# Mutating a nanobody against a bacterial alpha-beta barrel protein

The target was a bacterial stress responsive alpha-beta barrel domain protein.

Target sequence: MTGAGRTEEKLMLKHIVFIKFKKDATEAEIADMEKGLRALPSIIPEIKGFEFGRDVVRAERSYDFALVAAFADLDAMKRYQVHPSHVEVVGKVKKVAEGLLAVDFTY

Starting nanobody, numbered sequentially along its chain: DVQLVESGGGLVQAGGSLRLSCAASGFTFSDYSMYWGRQAPGKGREWVSGILSTHGRAAYASSVKGRFTISRDNAKNTLYLQMNNLKPEDTALYYCARIKSPGDWDFDFYWGQGTQVTVSS

This is the structural model for those sequences.
């Protein structure tokens, strides 16, 4: 983003996570993770957008699952990260994930 | 070695208050977000509250929000949990925790030994 044409609008933060599942992860464990994630927007007020899902293309380059979340700023995302309900969900992610990638950017 | 030692638990009547402390050593306390968890009889461990390393911003489980207050004193390397308007369902072993590796997606924790809180009706 250049300085030219910029308004005084406040930038937000996008949090994007890709997960690759363990070969032995069970459907029950993955569904439990999804249920935990689905509950977070109603519990954690810092969440301004929250979408996730399993990959449906299944190409060689595909990961298995993605989460796309939005926050007002980095401080809001940090409060989300320490929230007890989020920490519980991270425990469920650990059961199924062999790898995780993240990108966090302002927009 | 990371050491987390909880204290301040006890027996209290419903509606009462307790203040828990967690004395931390073996690491630079001010660099870490800190947590309280609890485990009630016959239940799994649940997270109660967390507090950021900076700015003191905190988050709470819905079951305790408005009644419990987490705080920290970085000069004393001590984490606190003020528990007001206690209910029988708050009966549990309360644990202090620190994340092992900040920024690690494989969230793992150092746990204290816990302090028992028992709330009688």
């Amino acid at each position: 983003m250049t300085g030219a044409g910029r308004t005084e609008e406040k930038l937000m933060l996008k949090h994007i996570v890709f997960i690759k599942f363990k070969k032995d992860a069970t459907e029950a464990e993955i569904a439990d993770m999804e249920k935990g994630l689905r509950a977070l927007p109603s519990i954690i007020p810092e969440i301004k957008g929250f979408e996730f899902g399993r990959d449906v293309v299944r190409a060689e380059r595909s990961y298995d699952f993605a989460l796309v979340a939005a926050f007002a700023d980095l401080d809001a995302m940090k409060r989300y990260q320490v929230h007890p309900s989020h920490v519980e969900v991270v425990g469920k992610v650990k059961k199924v994930a062999e790898g995780l990638l993240a990108v966090d950017f302002t927009y | 070695d990371v050491q987390l030692v909880e204290s301040g638990g006890g027996l209290v009547q419903a509606g009462g208050s307790l203040r828990l402390s967690c004395a931390a050593s073996g690491f630079t306390f001010s660099d870490y977000s800190m947590y309280w968890g609890r485990q009630a009889p016959g239940k799994g461990r649940e997270w109660v509250s967390g507090i950021l390393s900076t700015h003191g911003r905190a988050a709470y489980a819905s079951s305790v929000k408005g009644r419990f207050t987490i705080s920290r004193d970085n000069a004393k390397n001590t984490l606190y949990l003020q528990m007001n308007n206690l209910k029988p369902e708050d009966t549990a072993l309360y644990y202090c925790a620190r994340i092992k590796s900040p920024g690690d997606w494989d969230f793992d924790f150092y746990w204290g030994q816990g302090t028992q809180v028992t709330v009688s009706s």

Nothing was measured in a laboratory: all structures and binding effects are computer predictions.

## Design 1: L52Y and F107A

The nanobody's Leu52, in CDR2, rested against target Lys78 and Val82. Its Phe107, in CDR3, lay on target Val90 and made a backbone hydrogen bond to Lys94.

Together, the mutations were predicted to diminish binding, so the starting nanobody remained the current lead. No reliable pose emerged to show whether the added ring, the deleted ring or their combination was responsible.

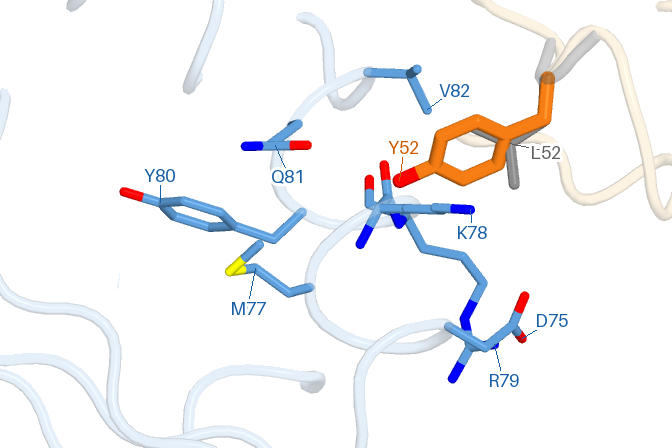
L52Y is overlaid on the earlier pose near target Lys78 and Val82, with the old side chain gray, the new one orange and target residues blue. Dashes in these pictures mark polar contacts in a single prediction; the text goes by what most predictions agree on, which may be fewer bonds.

## Design 2: G50K and F107V

Gly50 in CDR2 only grazed target Val82 and Pro84, while the nanobody's Phe107 covered target Val90.

This design was a poorer predicted binder, and its placement was uncertain. A long, charged lysine may have fitted badly beside nonpolar target residues, although its effect could not be separated from the valine's.

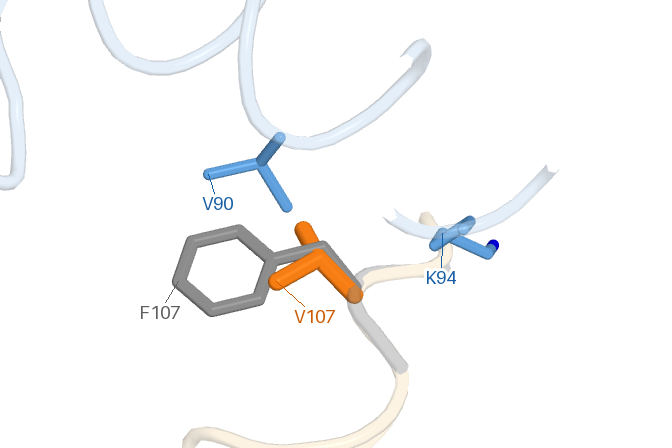
F107V is superimposed on the earlier pose beside target Val90 and Lys94.

## Design 3: Y35L and L52Y

Tyr35 in CDR1 contacted target Val82 and Val87, and the nanobody's Leu52 met target Lys78 and Val82.

The pair was predicted to boost binding, and this design became the current lead. Leu35 kept the contact with Val87, while Tyr52 both lay against Lys78 and hydrogen-bonded to it. Tyrosine can suit a lysine neighbor by offering a ring for its hydrocarbon stem and a polar hydroxyl, but either mutation could have supplied the gain.

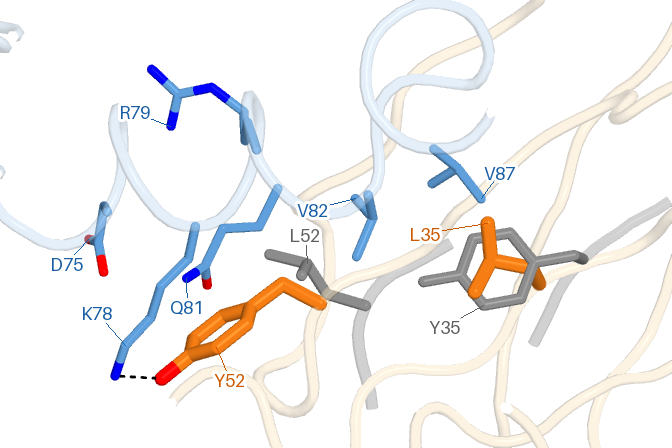
L52Y and Y35L appear with target Lys78, Val82 and Val87.

## Design 4: L35I and F107L

In the current lead, Leu35 touched target Val87. The nanobody's Phe107 sat against target His86 and Val90, with its backbone bond to Lys94 intact.

Predicted binding diminished sharply, and no dependable pose was found. Both replacements were hydrophobic, so shape may have mattered: isoleucine branches nearer the backbone, and leucine lacks phenylalanine's flat face.

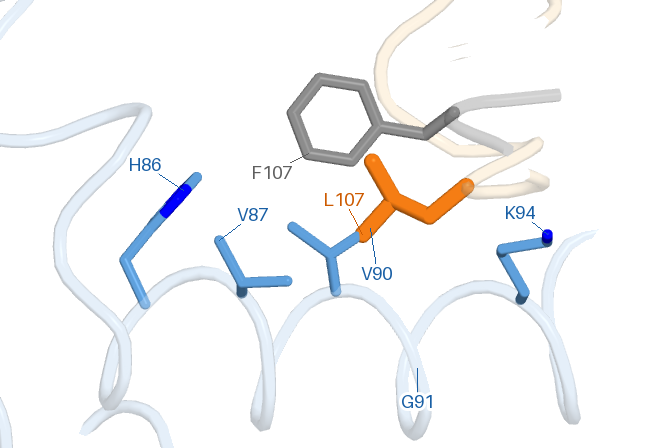
F107L is laid onto the earlier pose near target His86, Val90 and Lys94.

## Design 5: L35Y and F107W

These mutations enlarged two nanobody side chains, Leu35 on target Val87 and Phe107 on target His86 and Val90.

The result was a much poorer predicted binder with no trustworthy contacts. Two larger rings may have crowded this helical surface, though neither was tested alone.

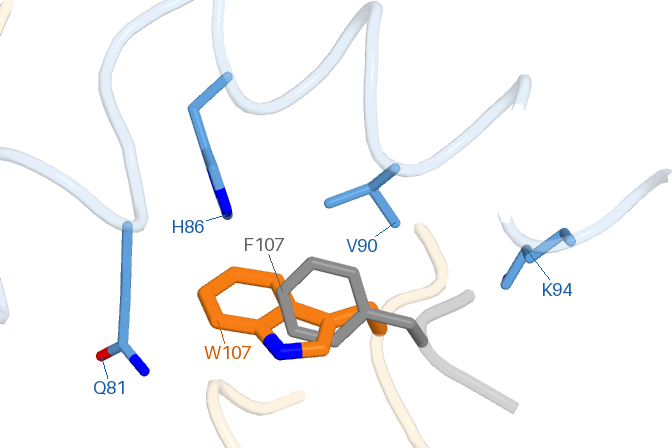
F107W is shown with target Gln81, His86, Val90 and Lys94.

## Design 6: Y52R

The nanobody's Tyr52 leaned on target Lys78 and shared a hydrogen bond with it.

Arginine here was predicted to diminish binding. Its position was unresolved, but a plausible cost was exchanging a neutral partner for a positive charge near the target's positive Lys78 and Arg79.

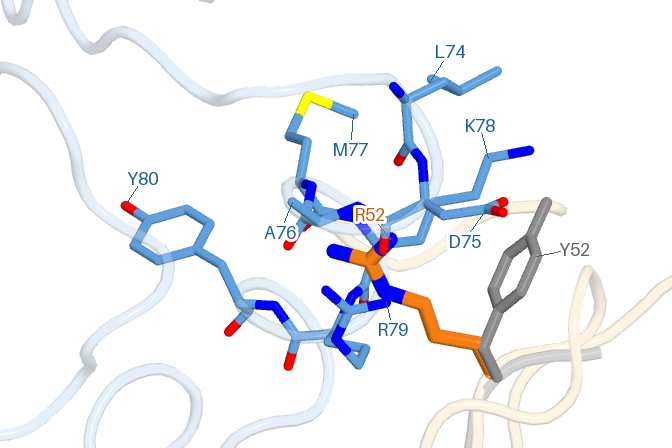
Y52R is overlaid on the earlier pose near target Asp75, Lys78 and Arg79.

## Design 7: Y52W and A58W

Tryptophan replaced two CDR2 residues: Tyr52, the partner of target Lys78, and Ala58, which only brushed target Arg79.

This made a poorer predicted binder, without a settled pose. Losing the tyrosine hydroxyl or adding too much bulk to the loop could each have contributed.

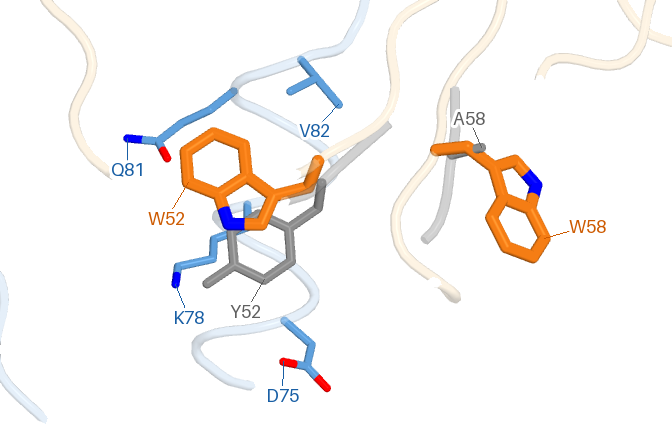
Y52W and A58W appear with target Asp75, Lys78, Gln81 and Val82.

## Design 8: I51P and D108A

Ile51 in CDR2 scarcely reached target Val82, whereas Asp108 in CDR3 formed a salt bridge with target Lys94.

The mutations were predicted to diminish binding greatly, and the complex could not be modelled reliably. Alanine cannot keep a salt bridge, and proline may have distorted the backbone leading into CDR2.

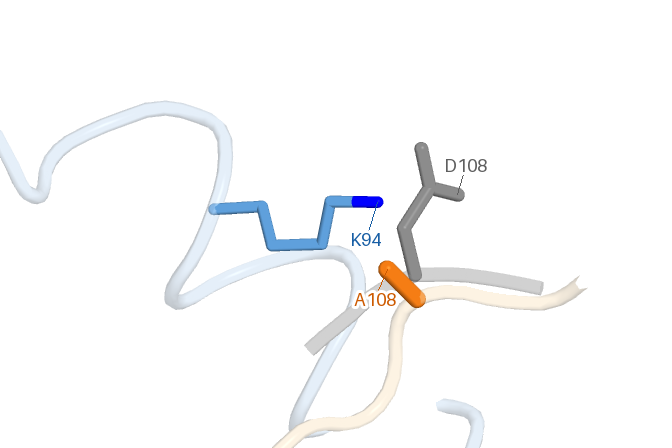
D108A is superimposed on the earlier pose beside target Lys94.

## Design 9: L35Y, T54D, P102K and F107S

On the nanobody, Leu35 touched target Val87 and Phe107 touched target His86 and Val90. Thr54 and Pro102 had no consistent partners.

A far poorer predicted binder resulted, with no clear placement. Altering two nonpolar contacts at once may have been costly, but a fourfold change revealed little about any single mutation.

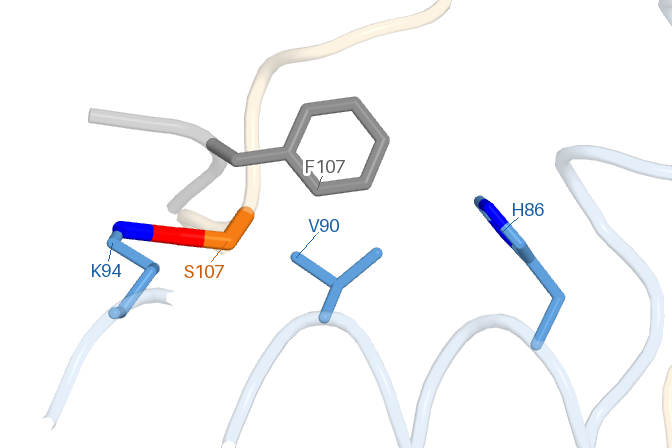
F107S is shown near target His86, Val90 and Lys94.

## Design 10: S33R

Ser33 in CDR1 made only glancing contact with target Val82.

This mutation alone was predicted to diminish binding severely. No convincing pose remained, but a long, charged arginine probably lacked room where a small serine had approached a nonpolar surface.

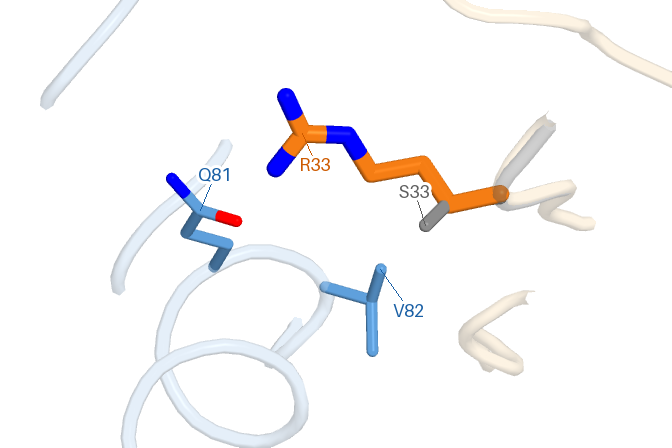
S33R is laid onto the earlier pose beside target Gln81 and Val82.

## Design 11: R57N and A59Q

Arg57 in CDR2 formed a salt bridge with target Asp75, but also lay against the similarly charged target Arg79. The nanobody's Ala59 rested on His83 in a target loop.

The design was a much poorer predicted binder, and its contacts were uncertain. At this point, either the lost salt bridge or crowding by glutamine offered an explanation.

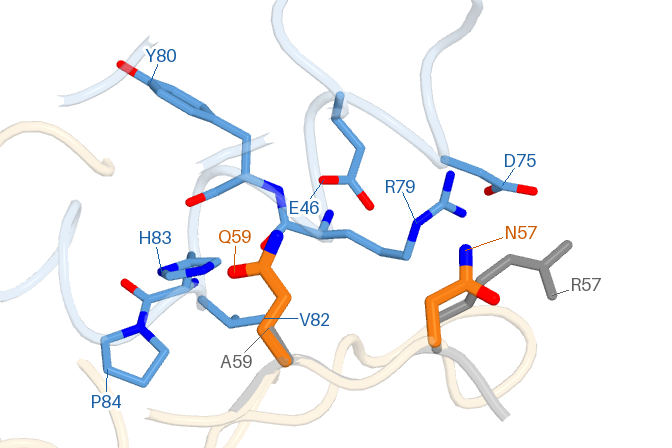
A59Q and R57N are overlaid on the earlier pose near target Asp75, Arg79 and His83.

## Design 12: F109T

Phe109 in CDR3 pressed against target Val87, which the nanobody's Leu35 also touched.

With threonine, predicted binding diminished steeply and the pose became unreliable. The small, partly polar side chain probably could not cover the valine as the ring had, suggesting that this hydrophobic contact mattered.

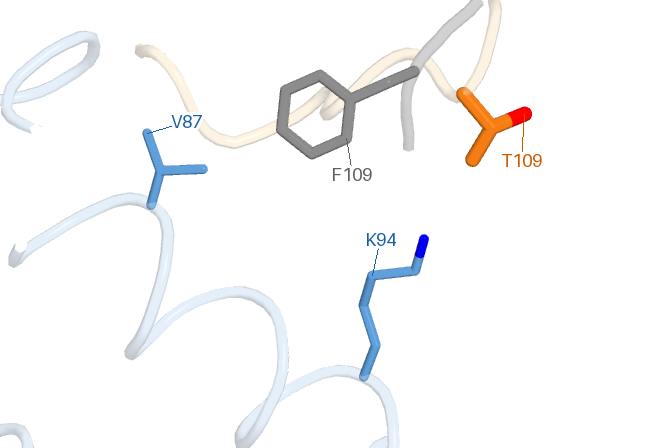
F109T is superimposed on the earlier pose near target Val87 and Lys94.

## Design 13: G50Y, A58D, D106Q and F107E

The nanobody's Gly50, Ala58 and Asp106 lightly touched target Val82, Arg79 and Lys94, respectively. Its Phe107 lay on target His86 and Val90.

The combination was a far poorer predicted binder and gave no dependable complex. A charge beside Val90 or a large ring replacing glycine could have been responsible, but neither was isolated.

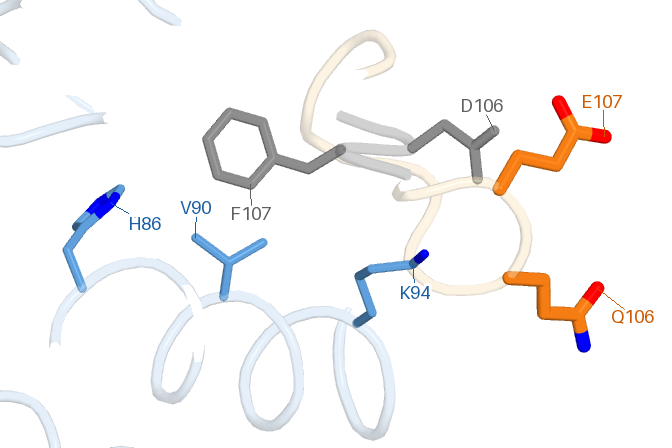
F107E and D106Q are laid onto the earlier pose near target His86, Val90 and Lys94.

## Design 14: R57N

Only the nanobody's Arg57 changed this time. It had paired with target Asp75 while sitting close to the positive target Arg79.

The mutation was predicted to boost binding and joined Y35L and L52Y in the current lead. Asn57 stayed against Arg79 and hydrogen-bonded to it. Replacing charge repulsion with a neutral polar contact apparently outweighed the lost salt bridge. This also pointed to A59Q as the liability in design 11.

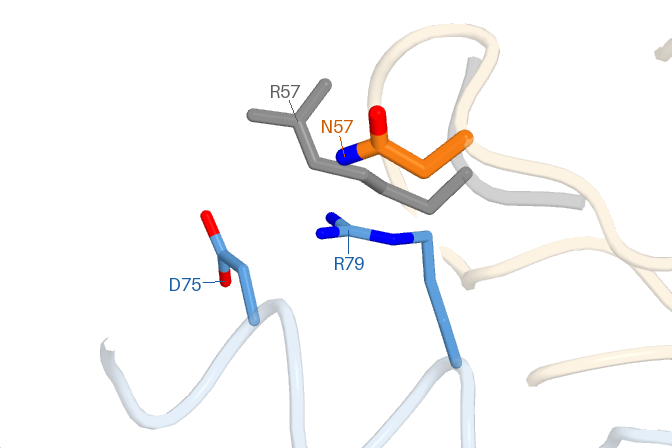
R57N appears with target Asp75 and Arg79.

## Design 15: F107A

In the updated lead, Phe107 of CDR3 rested on target Val90.

Alanine gave a better predicted binder, which became the current lead. Ala107 touched both Val90 and Lys94, perhaps because a smaller side chain let the loop settle against the helix.

The same mutation had been part of design 1, where nanobody positions 35 and 57 still held tyrosine and arginine. Its value may therefore have depended on the surrounding sequence. The earlier setbacks involving position 107 all included other mutations and had never established that the ring was necessary.

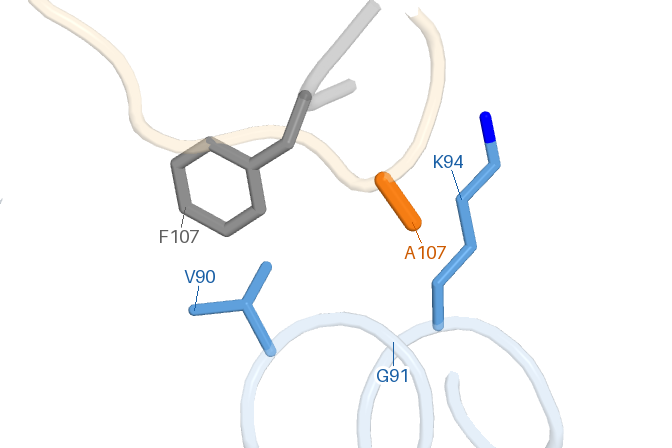
F107A is shown with target Val90, Gly91 and Lys94.

## Design 16: T54D and D104E

Neither Thr54 in CDR2 nor Asp104 in CDR3 had a persistent target contact.

Mutating both was predicted to boost binding, and both changes entered the current lead. Asp54 formed a salt bridge with target Lys78, though it also approached the negative target Asp75. Glu104 found no regular partner, while the nanobody's Ala107 traded packing against target Lys94 for a backbone hydrogen bond. The salt bridge was a plausible contributor, but the mutations were not tested separately.

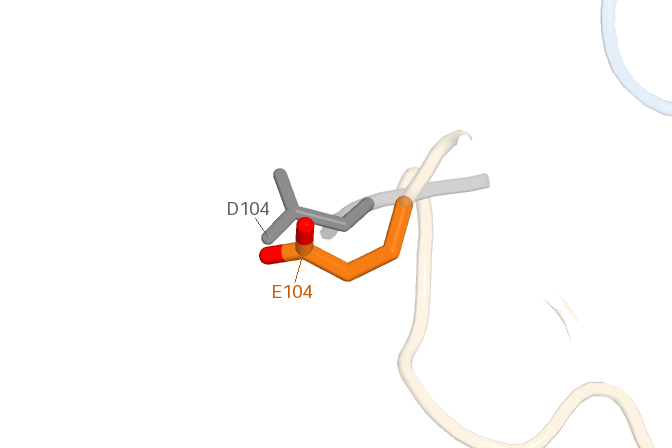
D104E is shown with no target residue near enough to draw.

## Design 17: S101G

Ser101 in CDR3 had no lasting contact with the target.

Glycine made the nanobody a much poorer predicted binder, with no well-defined pose. Contacts did not explain this; glycine's flexibility may have loosened the loop's shape.

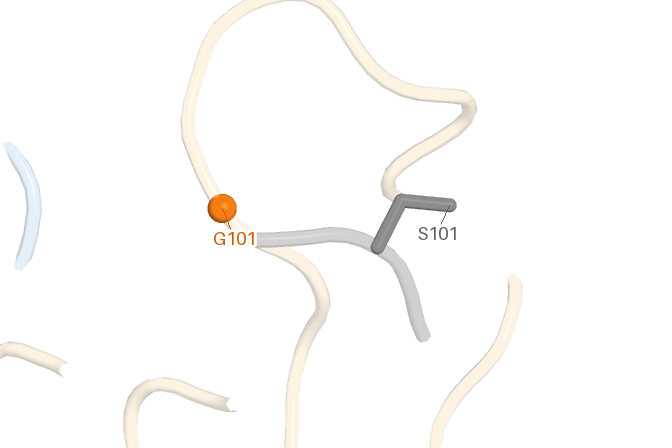
S101G is overlaid on the earlier pose, with no target residue within drawing range.

## Design 18: S53E, H55G, G56I and P102R

Ser53, His55 and Gly56 in CDR2, along with Pro102 in CDR3, all lacked stable target contacts.

The four mutations together were predicted to boost binding and were kept. None of the new residues engaged the target consistently, but the nanobody's Glu104 now touched and hydrogen-bonded to target Gln81. The benefit may have come indirectly from reshaped loops, and no one mutation could be credited.

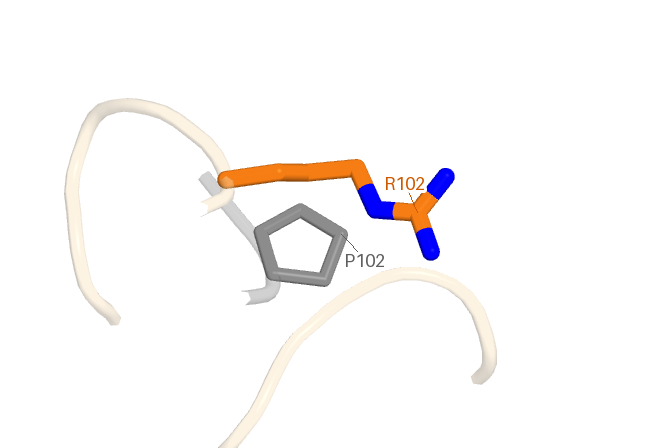
P102R appears with no target residue close enough to include.

## The resulting nanobody

Design 18 was the best overall and a far better predicted binder than the start. It carried Y35L, L52Y, S53E, T54D, H55G, G56I, R57N, P102R, D104E and F107A.

Final sequence: DVQLVESGGGLVQAGGSLRLSCAASGFTFSDYSMLWGRQAPGKGREWVSGIYEDGINAAYASSVKGRFTISRDNAKNTLYLQMNNLKPEDTALYYCARIKSRGEWDADFYWGQGTQVTVSS

Its interface was modelled with confidence. In this final model, the nanobody's Asn57 hydrogen-bonded to target Asp75 as well as Arg79, and its Glu104 to target His15 as well as Gln81.

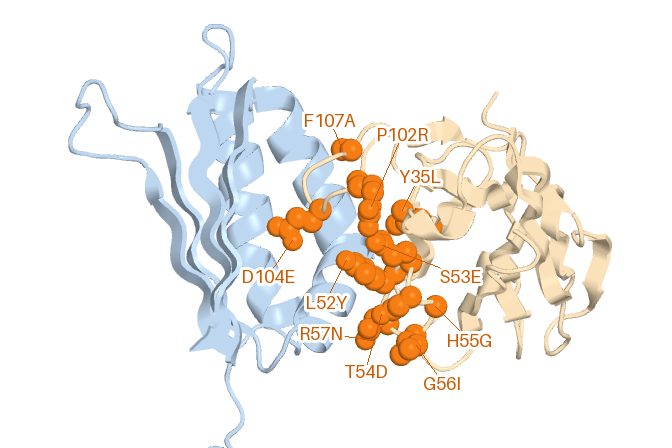
The whole complex is shown with the target pale blue, the nanobody pale orange and side chains that differ from the start as orange spheres.

## What this target wants from a binder

The predictions favored hydrophobic cover for the target's helical surface. Nanobody Leu35, Phe109 and framework Trp47 converged on target Val87, with the clearest evidence supporting a large nonpolar residue at 109. A small alanine at nanobody position 107 suited target Val90 and Lys94. The nanobody's Trp105, never mutated, bridged target Val90 and Val93 and the strand residues Val17, Leu67 and Leu100.

Around target Asp75, Lys78 and Arg79, the favored nanobody contacts were neutral polar or acidic: Tyr52, Asp54 and Asn57. Its Glu104 supplied further polar contacts at target His15 and Gln81. Among these four, only Asn57 was introduced alone.

The predictions argued against arginine at nanobody positions 33, 52 and 57, glycine at 101, threonine at 109 and probably glutamine at 59. Bulk at 50 or 58, proline at 51 and loss of Asp108 were disfavored only in combinations, so those warnings remained tentative.